The starting design was a 126-residue nanobody modelled against a PD-(D/E)XK nuclease domain-containing protein from Fastidiosibacteraceae.

Target sequence: MSRNNDTIPEDVTNHGKIDLTIIMRDKVVIIEFKLAKLGDAKSAIQQIKDKNYAEKYLSSNKPVYLIGMSFDPIERNVIDLVSECLDA

Starting nanobody: QVQLQESGGGLVAAGGSLRLSCAASGNLDSFLLVGWYRQAPGKERELVASIFFFGLTNYADSVKGRFTISRDNAKNTVYLAMASLKPEDTAVYYCAAMGFDVEANSPNNEDNYKYWGQGTQVTVSS

Predicted complex (target, then binder):
């Protein structure tokens, strides 16, 4: 997946968060962003779990990574992140 | 074992430009985040710029608008384009990468970067 390196997903700016699923040859990565004023990386991971986003990928025989990120729109930087690998 | 190797450092006049390269011996997609750190003599090592595997970038305030980080997956290489260089940019620049097993922390926490290059010297003369 190639994206503009300095581009922020529009959903992050309009809705305060976004989820993004990237299916790679050797892994699945589920990403949730939160604006820093609305939550942190751990709460983003908890939301991925609460919405059960990973369930359909658990049978894929690939590791599934949940990544929570907190983003500062003024600095245009990720300021906090957490990654968790789910066991299948 | 994946290895990182920097190149492109050197001596440059103030106001000039350089492009650093960080070549990975393996697949860049094995890394969540690749970044450039720098360390000037007598100073702590600091994160300059980083890029996620999906392309999102981060920059230190001191380099915003002057430096650009990018990646080329076909070449397994991350670049740091440095423009408008200043004497205070003089440092050893290190390529570093973090895998997908990351504890709750900021992207600036160097303890999460498990893979490091040897460093390349950048010297900006006045």
């Amino acid at each position: 997946m190639s994206r503009n390196n300095d581009t922020i997903p529009e959903d992050v700016t309009n809705h305060g968060k976004i989820d993004l699923t990237i299916i790679m040859r050797d892994k699945v990565v589920i990403i949730e962003f939160k604006l820093a004023k609305l939550g942190d990386a751990k709460s983003a991971i908890q939301q991925i779990k609460d919405k059960n986003y990973a369930e359909k990928y658990l049978s894929s025989n690939k590791p599934v990574y949940l990544i929570g990120m907190s983003f500062d729109p003024i600095e245009r930087n990720v300021i906090d992140l957490v990654s968790e690998c789910l066991d299948a | 074992q994946v290895q990182l190797q920097e190149s492109g450092g050197g001596l440059v006049a103030a106001g000039g430009s350089l492009r650093l390269s960080c070549a990975a011996s393996g697949n860049l997609d094995s890394f969540l985040l690749v970044g450039w750190y720098r360390q000037a003599p007598g100073k702590e090592r600091e994160l300059v710029a980083s890029i996620f595997f999906f392309g999102l970038t981060n920059y230190a305030d001191s380099v915003k608008g002057r430096f650009t980080i990018s990646r080329d997956n076909a070449k397994n290489t991350v670049y740091l384009a440095m423009a408008s260089l200043k004497p205070e940019d003089t440092a050893v620049y290190y390529c570093a990468a973090m895998g997908f097993d990351v504890e709750a922390n900021s992207p600036n926490n160097e303890d999460n970067y498990k893979y490091w290059g040897q460093g390349t010297q950048v010297t900006v003369s006045s």

Numbering is sequential along each chain. The nanobody lay across a largely hydrophobic face of the target's strands, which it contacted mainly through CDR2 and CDR3, with smaller contributions from CDR1 and the framework. All structures were computed, and effects on binding were inferred from them rather than measured.

## Step 1: positions 29 and 100

Glutamate was put in place of Asp29, which touched target Met24 and hydrogen-bonded to Lys27, and leucine in place of Phe100, which lay against target Lys27, Val29, Tyr65 and Ile67. The mutant was classified as affinity-reducing by prediction. Glu29 lost the hydrogen bond and Leu100 lost target Val29 and Ile67, so either could have been responsible.

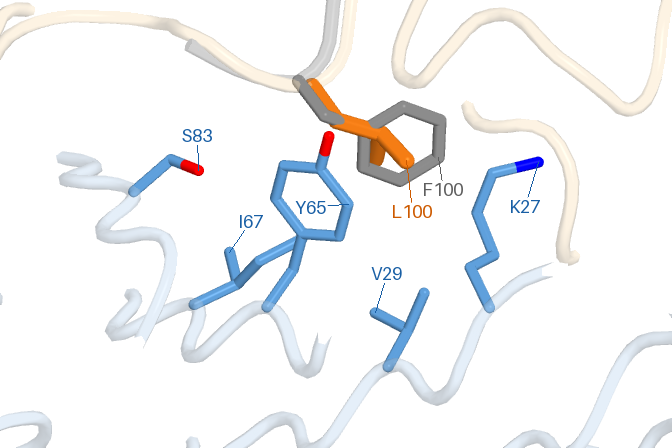
Leucine (orange) in place of Phe100 (gray), with target Lys27, Val29, Tyr65, Ile67 and Ser83 (blue). Here and below, any dashes link polar atoms that lie close in one sampled model; the text goes by what most predictions agree on, which may be fewer bonds.

## Step 2: positions 57 and 102

Arginine went in place of Thr57, which hydrogen-bonded to target Asn5, and serine in place of Val102, which touched target Leu81 and paired with the Ser83 backbone. Once these replacements were made, the predicted interaction was preserved. Both new residues only grazed the target, and the contacts did not explain this tolerance.

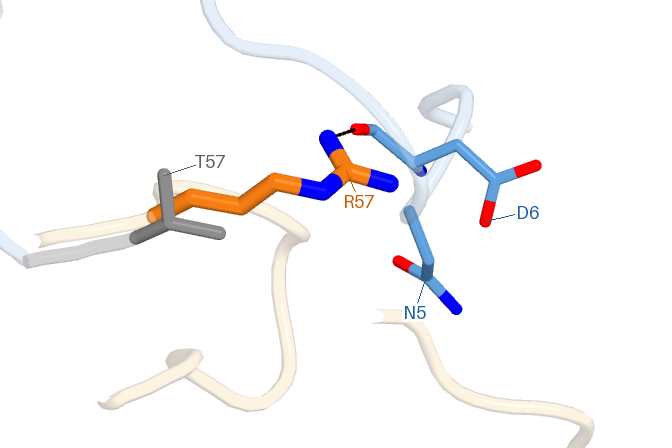
Arginine in place of Thr57, with target Asn5 and Asp6.

## Step 3: position 57

Glutamine alone was tried in place of Thr57, the partner of target Asn5. The change seemed to do little to predicted binding. Gln57 made no consistent contact, suggesting again that this hydrogen bond was dispensable.

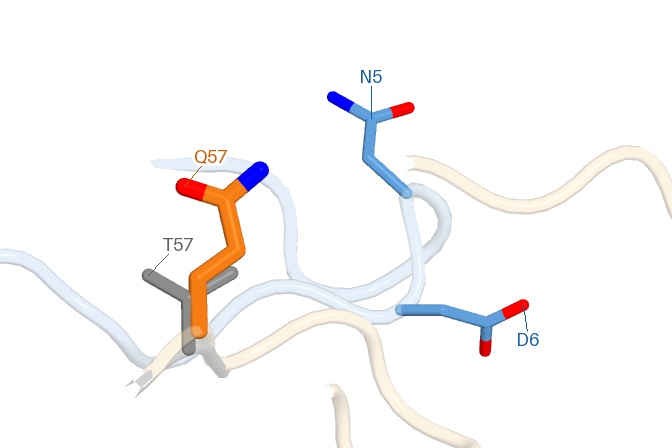
Glutamine in place of Thr57, with target Asn5 and Asp6.

## Step 4: positions 100 and 105

Valine went in place of Phe100, beside target Val29 and Ile67, and threonine in place of Asn105, whose backbone paired with target Leu81. This variant of the running best was a weaker predicted binder. Thr105 kept the pairing, but Val100 reached neither hydrophobic residue, making it the likelier cause.

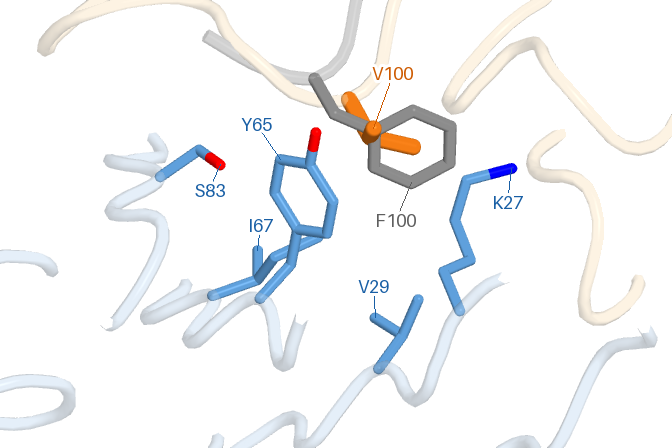
Valine in place of Phe100, with target Lys27, Val29, Tyr65, Ile67 and Ser83.

## Step 5: position 104

Leucine was put in place of Ala104, which grazed target Lys42, Asp80, Leu81 and Val82. The predicted classification was affinity-neutral. Leu104 only brushed target Leu81 and Val82, so its extra bulk apparently went unused.

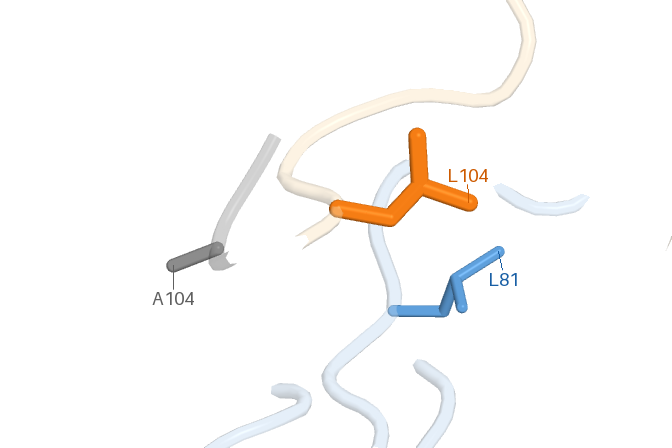
Leucine in place of Ala104, with target Leu81 and the old binder overlaid on the new pose.

## Step 6: position 100

Serine alone went in place of Phe100, whose ring met target Lys27, Val29, Tyr65 and Ile67. The predicted interaction was severely undermined. Ser100 scarcely reached the target, and binder Leu32, Phe53 and Phe54 also lost contacts. The ring probably both covered this hydrophobic patch and supported its neighbours.

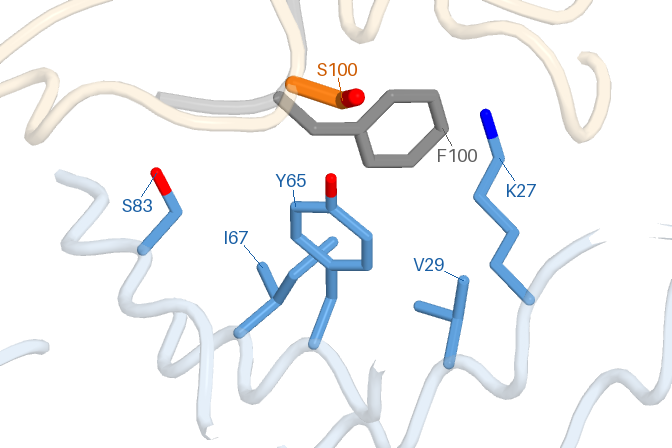
Serine in place of Phe100, with target Lys27, Val29, Tyr65, Ile67 and Ser83.

## Step 7: positions 101 and 105

Phenylalanine went in place of Asp101, which grazed target Tyr65 and Cys85, and lysine in place of Asn105, the partner of target Leu81. The change seemed to make little difference to modelled binding. Phe101 only brushed target Ser83. Lys105 touched target Val82 and kept the backbone pairing, which requires no particular side chain.

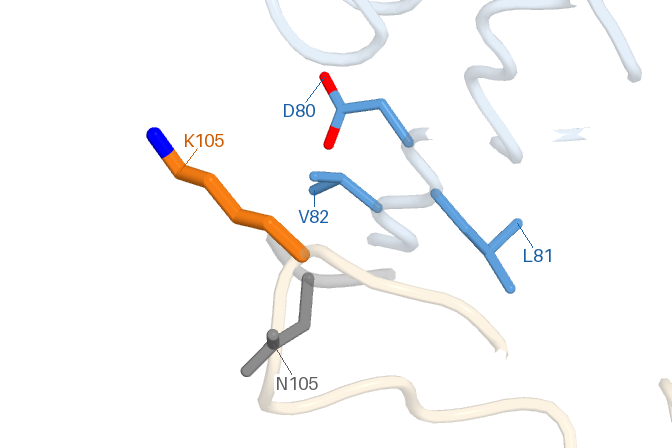
Lysine in place of Asn105, with target Asp80, Leu81 and Val82.

## Step 8: positions 32 and 54

Phenylalanine went in place of Leu32, which touched target Ile67, and tyrosine in place of Phe54, which lay among target Ile22, Ile31, Phe33 and Met69. The variant was predicted to bind more weakly. Phe32 added target Met69 and Leu81, but Tyr54 retained only Ile22. Its hydroxyl may have suited the nonpolar site poorly, though neither replacement was tested alone.

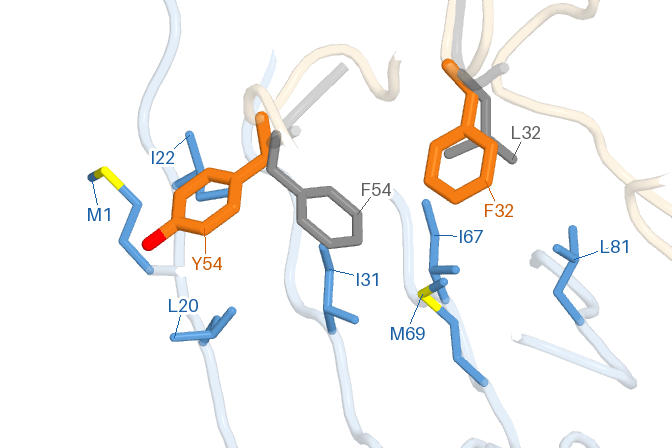
Tyrosine in place of Phe54 and phenylalanine in place of Leu32, with target residues including Ile22, Ile31, Ile67, Met69 and Leu81.

## Step 9: positions 53 and 104

Arginine went in place of Phe53, which contacted target Ile22, Met24, Val29 and Ile31, and valine in place of the lightly engaged Ala104. The mutant was classified as affinity-reducing in the model. The pose shifted, Arg53 kept only target Ile22, and Val104 remained marginal. A charge on this hydrophobic surface was the likelier problem.

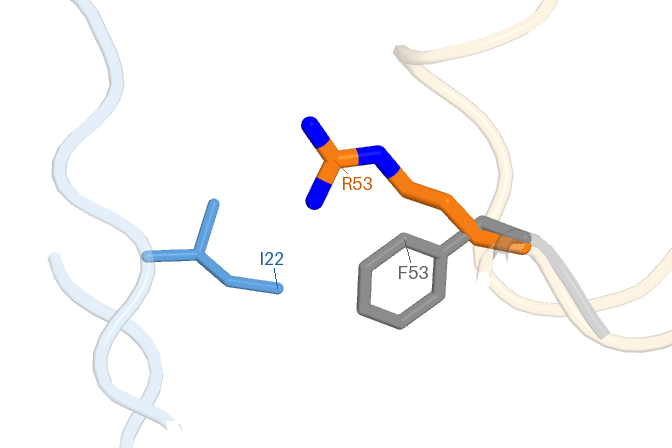
Arginine in place of Phe53, with target Ile22 and the old binder overlaid on the new pose.

## Step 10: positions 32 and 59

Asparagine went in place of Leu32, beside target Ile67, and lysine in place of Tyr59, whose backbone hydrogen-bonded to target Asn77. The computed interaction was preserved as in the running best. Lys59 kept that bond, while Asn32 made only glancing contacts. New contacts from binder Phe54 and Leu56 may have compensated.

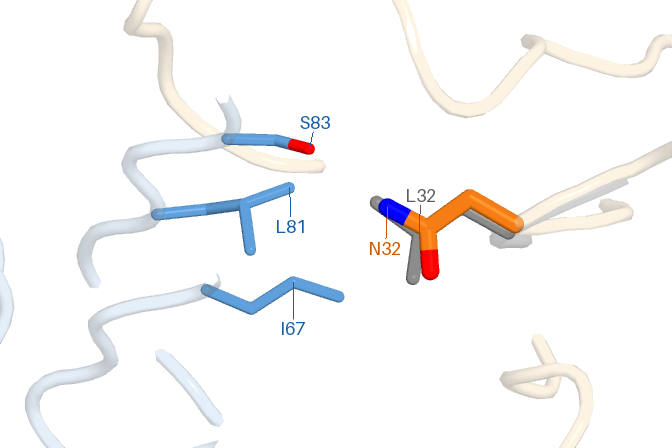
Asparagine in place of Leu32, with target Ile67, Leu81 and Ser83.

## Step 11: positions 29 and 107

Histidine went in place of Asp29, beside target Met24 and Lys27, and alanine in place of Pro107, which rested on target Val78, Ile79 and Leu81. The change seemed to hurt predicted binding. His29 kept both contacts, while Ala107 lost Ile79. Losing proline's rigidity may have mattered, but a cost at position 29 could not be excluded.

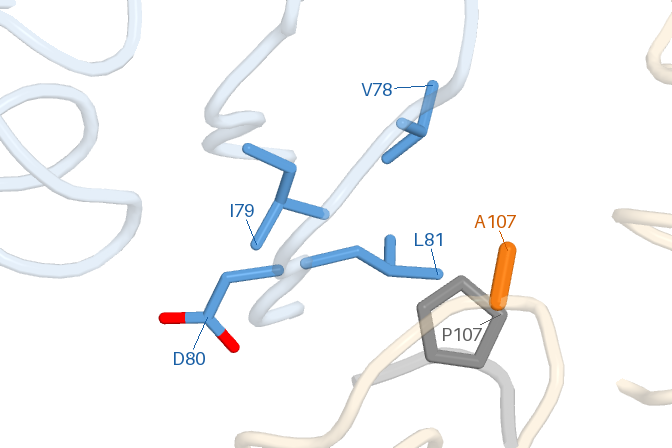
Alanine in place of Pro107, with target Val78, Ile79, Asp80 and Leu81.

## Step 12: positions 30 and 51

Aspartate went in place of Ser30, which grazed target Lys27, and arginine in place of Ile51, which had no consistent contact. The variant was an about equally effective binder in the prediction. Asp30 approached the like-charged target Asp26, and Arg51 stayed unengaged. Both positions were probably too peripheral to matter much.

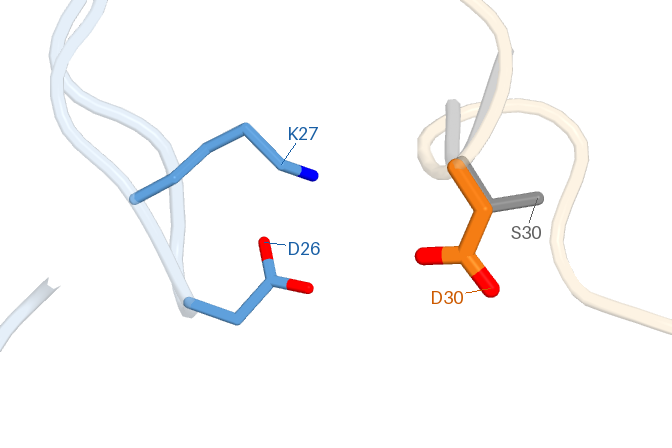
Aspartate in place of Ser30, with target Asp26 and Lys27.

## Step 13: position 58

Histidine was put in place of Asn58, which touched target Asn77 and hydrogen-bonded to the Val78 backbone. The computed classification was affinity-neutral. His58 bonded to target Asn77 instead, apparently an even exchange.

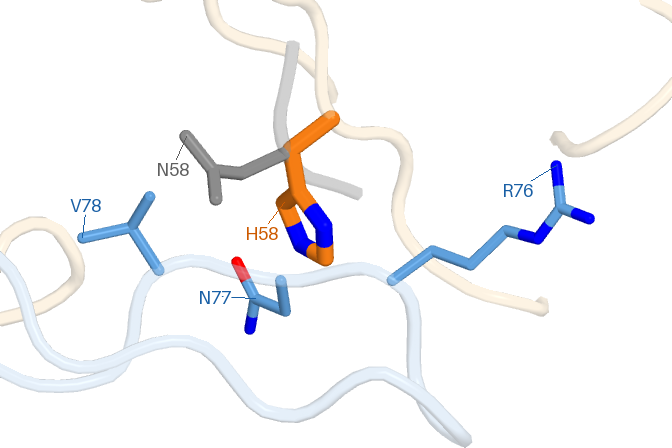
Histidine in place of Asn58, with target Arg76, Asn77 and Val78.

## Step 14: position 101

Leucine went in place of Asp101, which grazed target Tyr65 and Cys85. Once it was made, the predicted interaction was strengthened, and this variant became the running best. Leu101 settled against target Glu84, and binder Val102 gained a hydrogen bond to Ser83. Removing a negative charge near a glutamate may have helped. However, phenylalanine had also removed it in step 7, without reaching Glu84 or giving a net gain, so fit probably mattered too.

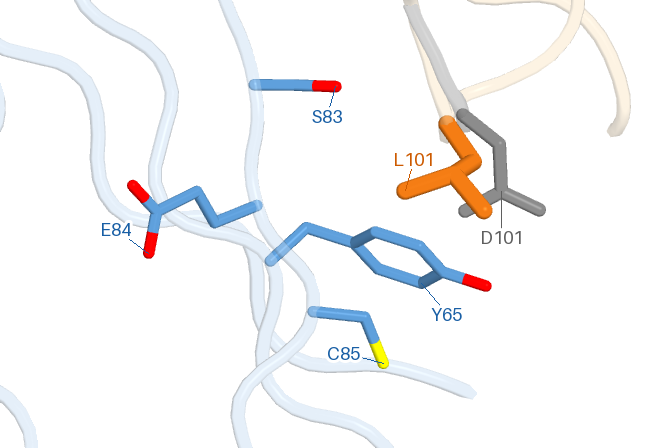
Leucine in place of Asp101, with target Tyr65, Ser83, Glu84 and Cys85.

## Step 15: positions 104 and 105

Tyrosine went in place of Ala104, which now touched target Val82, and glycine in place of Asn105, the partner of target Leu81. The change seemed to help predicted binding, and both replacements joined Leu101 in the running best. Tyr104 spanned target Ala41, Lys42, Asp80 and Val82 and hydrogen-bonded to Asp80, while Gly105 kept the backbone pairing. A ring with a hydroxyl plausibly suited this partly polar site better than leucine or valine had, although glycine's share was not separated.

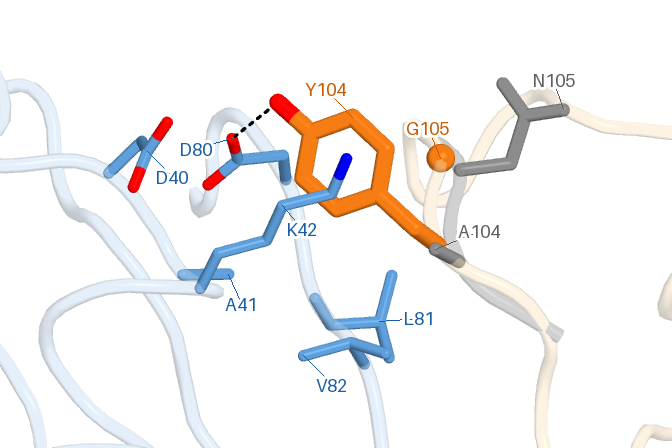
Tyrosine in place of Ala104 and glycine in place of Asn105, with target Asp40, Ala41, Lys42, Asp80, Leu81 and Val82.

## Step 16: positions 54 and 55

Leucine went in place of both Phe54, now among target Ile8, Ile31, Phe33 and Met69, and Gly55, which grazed target Asn5. This variant of the running best was a weaker predicted binder. Leu54 made no consistent contact, and Leu55 only brushed target Leu20 and Ile22. Losing the ring, the glycine's flexibility or both could explain this.

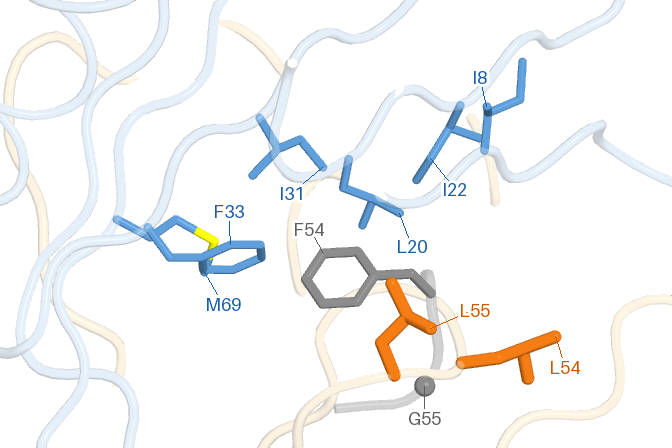
Leucine in place of Phe54 and Gly55, with target Ile8, Leu20, Ile22, Ile31, Phe33 and Met69.

## Step 17: position 53

Isoleucine went in place of Phe53, which contacted target Ile22, Met24, Val29 and Ile31. The mutant was predicted to be affinity-neutral. Ile53 kept only Met24, but binder Leu32, Phe54 and Leu56 found new hydrophobic partners. The site apparently accommodated a smaller nonpolar residue more readily than arginine.

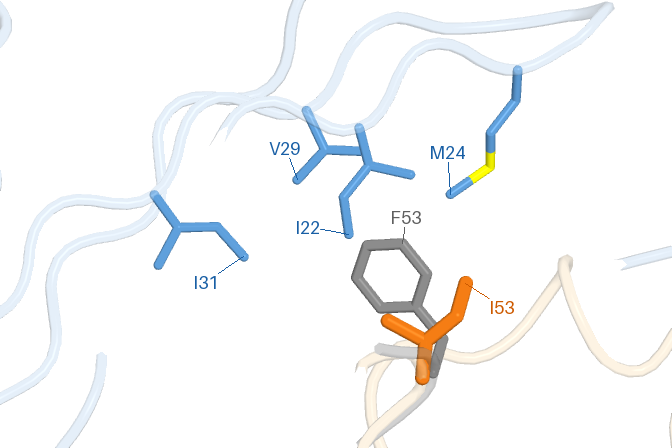
Isoleucine in place of Phe53, with target Ile22, Met24, Val29 and Ile31.

## Step 18: position 100

Isoleucine went in place of Phe100, which now touched target Lys27, Val29 and Tyr65. Once it was made, the modelled interaction was undermined. Ile100 missed target Val29, and binder Phe53 lost target Ile31, as with every replacement at position 100. Hydrophobicity without the ring's reach appeared insufficient.

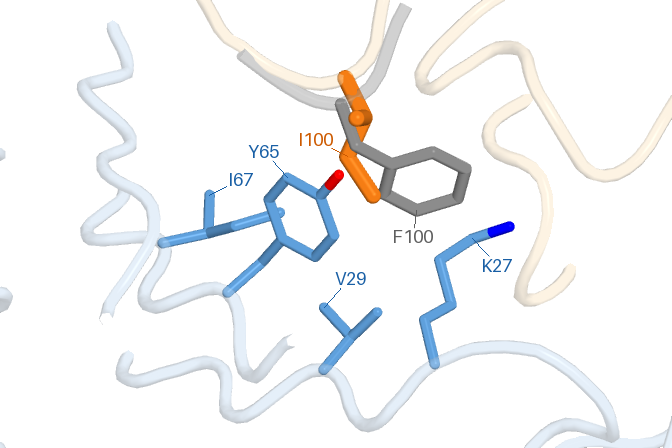
Isoleucine in place of Phe100, with target Lys27, Val29, Tyr65 and Ile67.

## The final design and the target's preferences

The best design was that of step 15, carrying Leu101, Tyr104 and Gly105. Its interface was confidently modelled, and its predicted binding was far better than the starting design's.

Final nanobody: QVQLQESGGGLVAAGGSLRLSCAASGNLDSFLLVGWYRQAPGKERELVASIFFFGLTNYADSVKGRFTISRDNAKNTVYLAMASLKPEDTAVYYCAAMGFLVEYGSPNNEDNYKYWGQGTQVTVSS

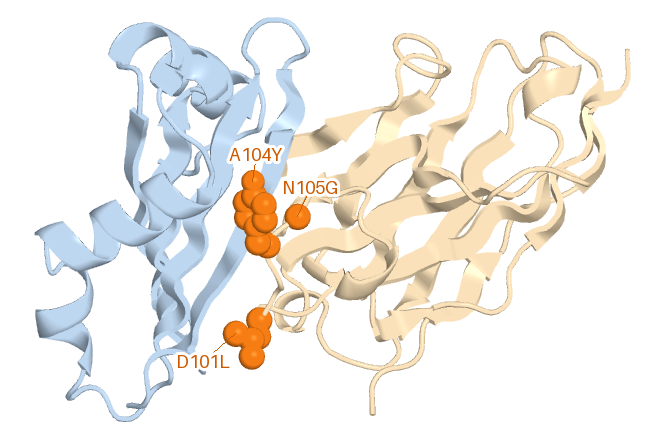
The final complex, with the target pale blue, the binder pale orange and the side chains that differ from the start as orange spheres.

The predictions favored a hydrophobic core with a well-fitted CDR3 beside it. The clearest preference was for phenylalanine at binder position 100, over target Lys27, Val29 and Tyr65. Paired replacements also supported phenylalanine at 54, against target Ile31, Phe33 and Met69, while 53 accepted either phenylalanine or isoleucine. Along the target strand from Asp80 to Glu84, the models favored leucine at binder position 101 and tyrosine at 104 together with glycine at 105, keeping the backbone pairing with target Leu81 and Ser83. Binder positions 30, 51 and 57 to 59 tolerated the replacements tried.

The predictions argued most strongly against smaller side chains at 100, especially serine. Less certainly, they disfavored a charge at 53, tyrosine or leucine at 54, and the loss of Asp29 or Pro107.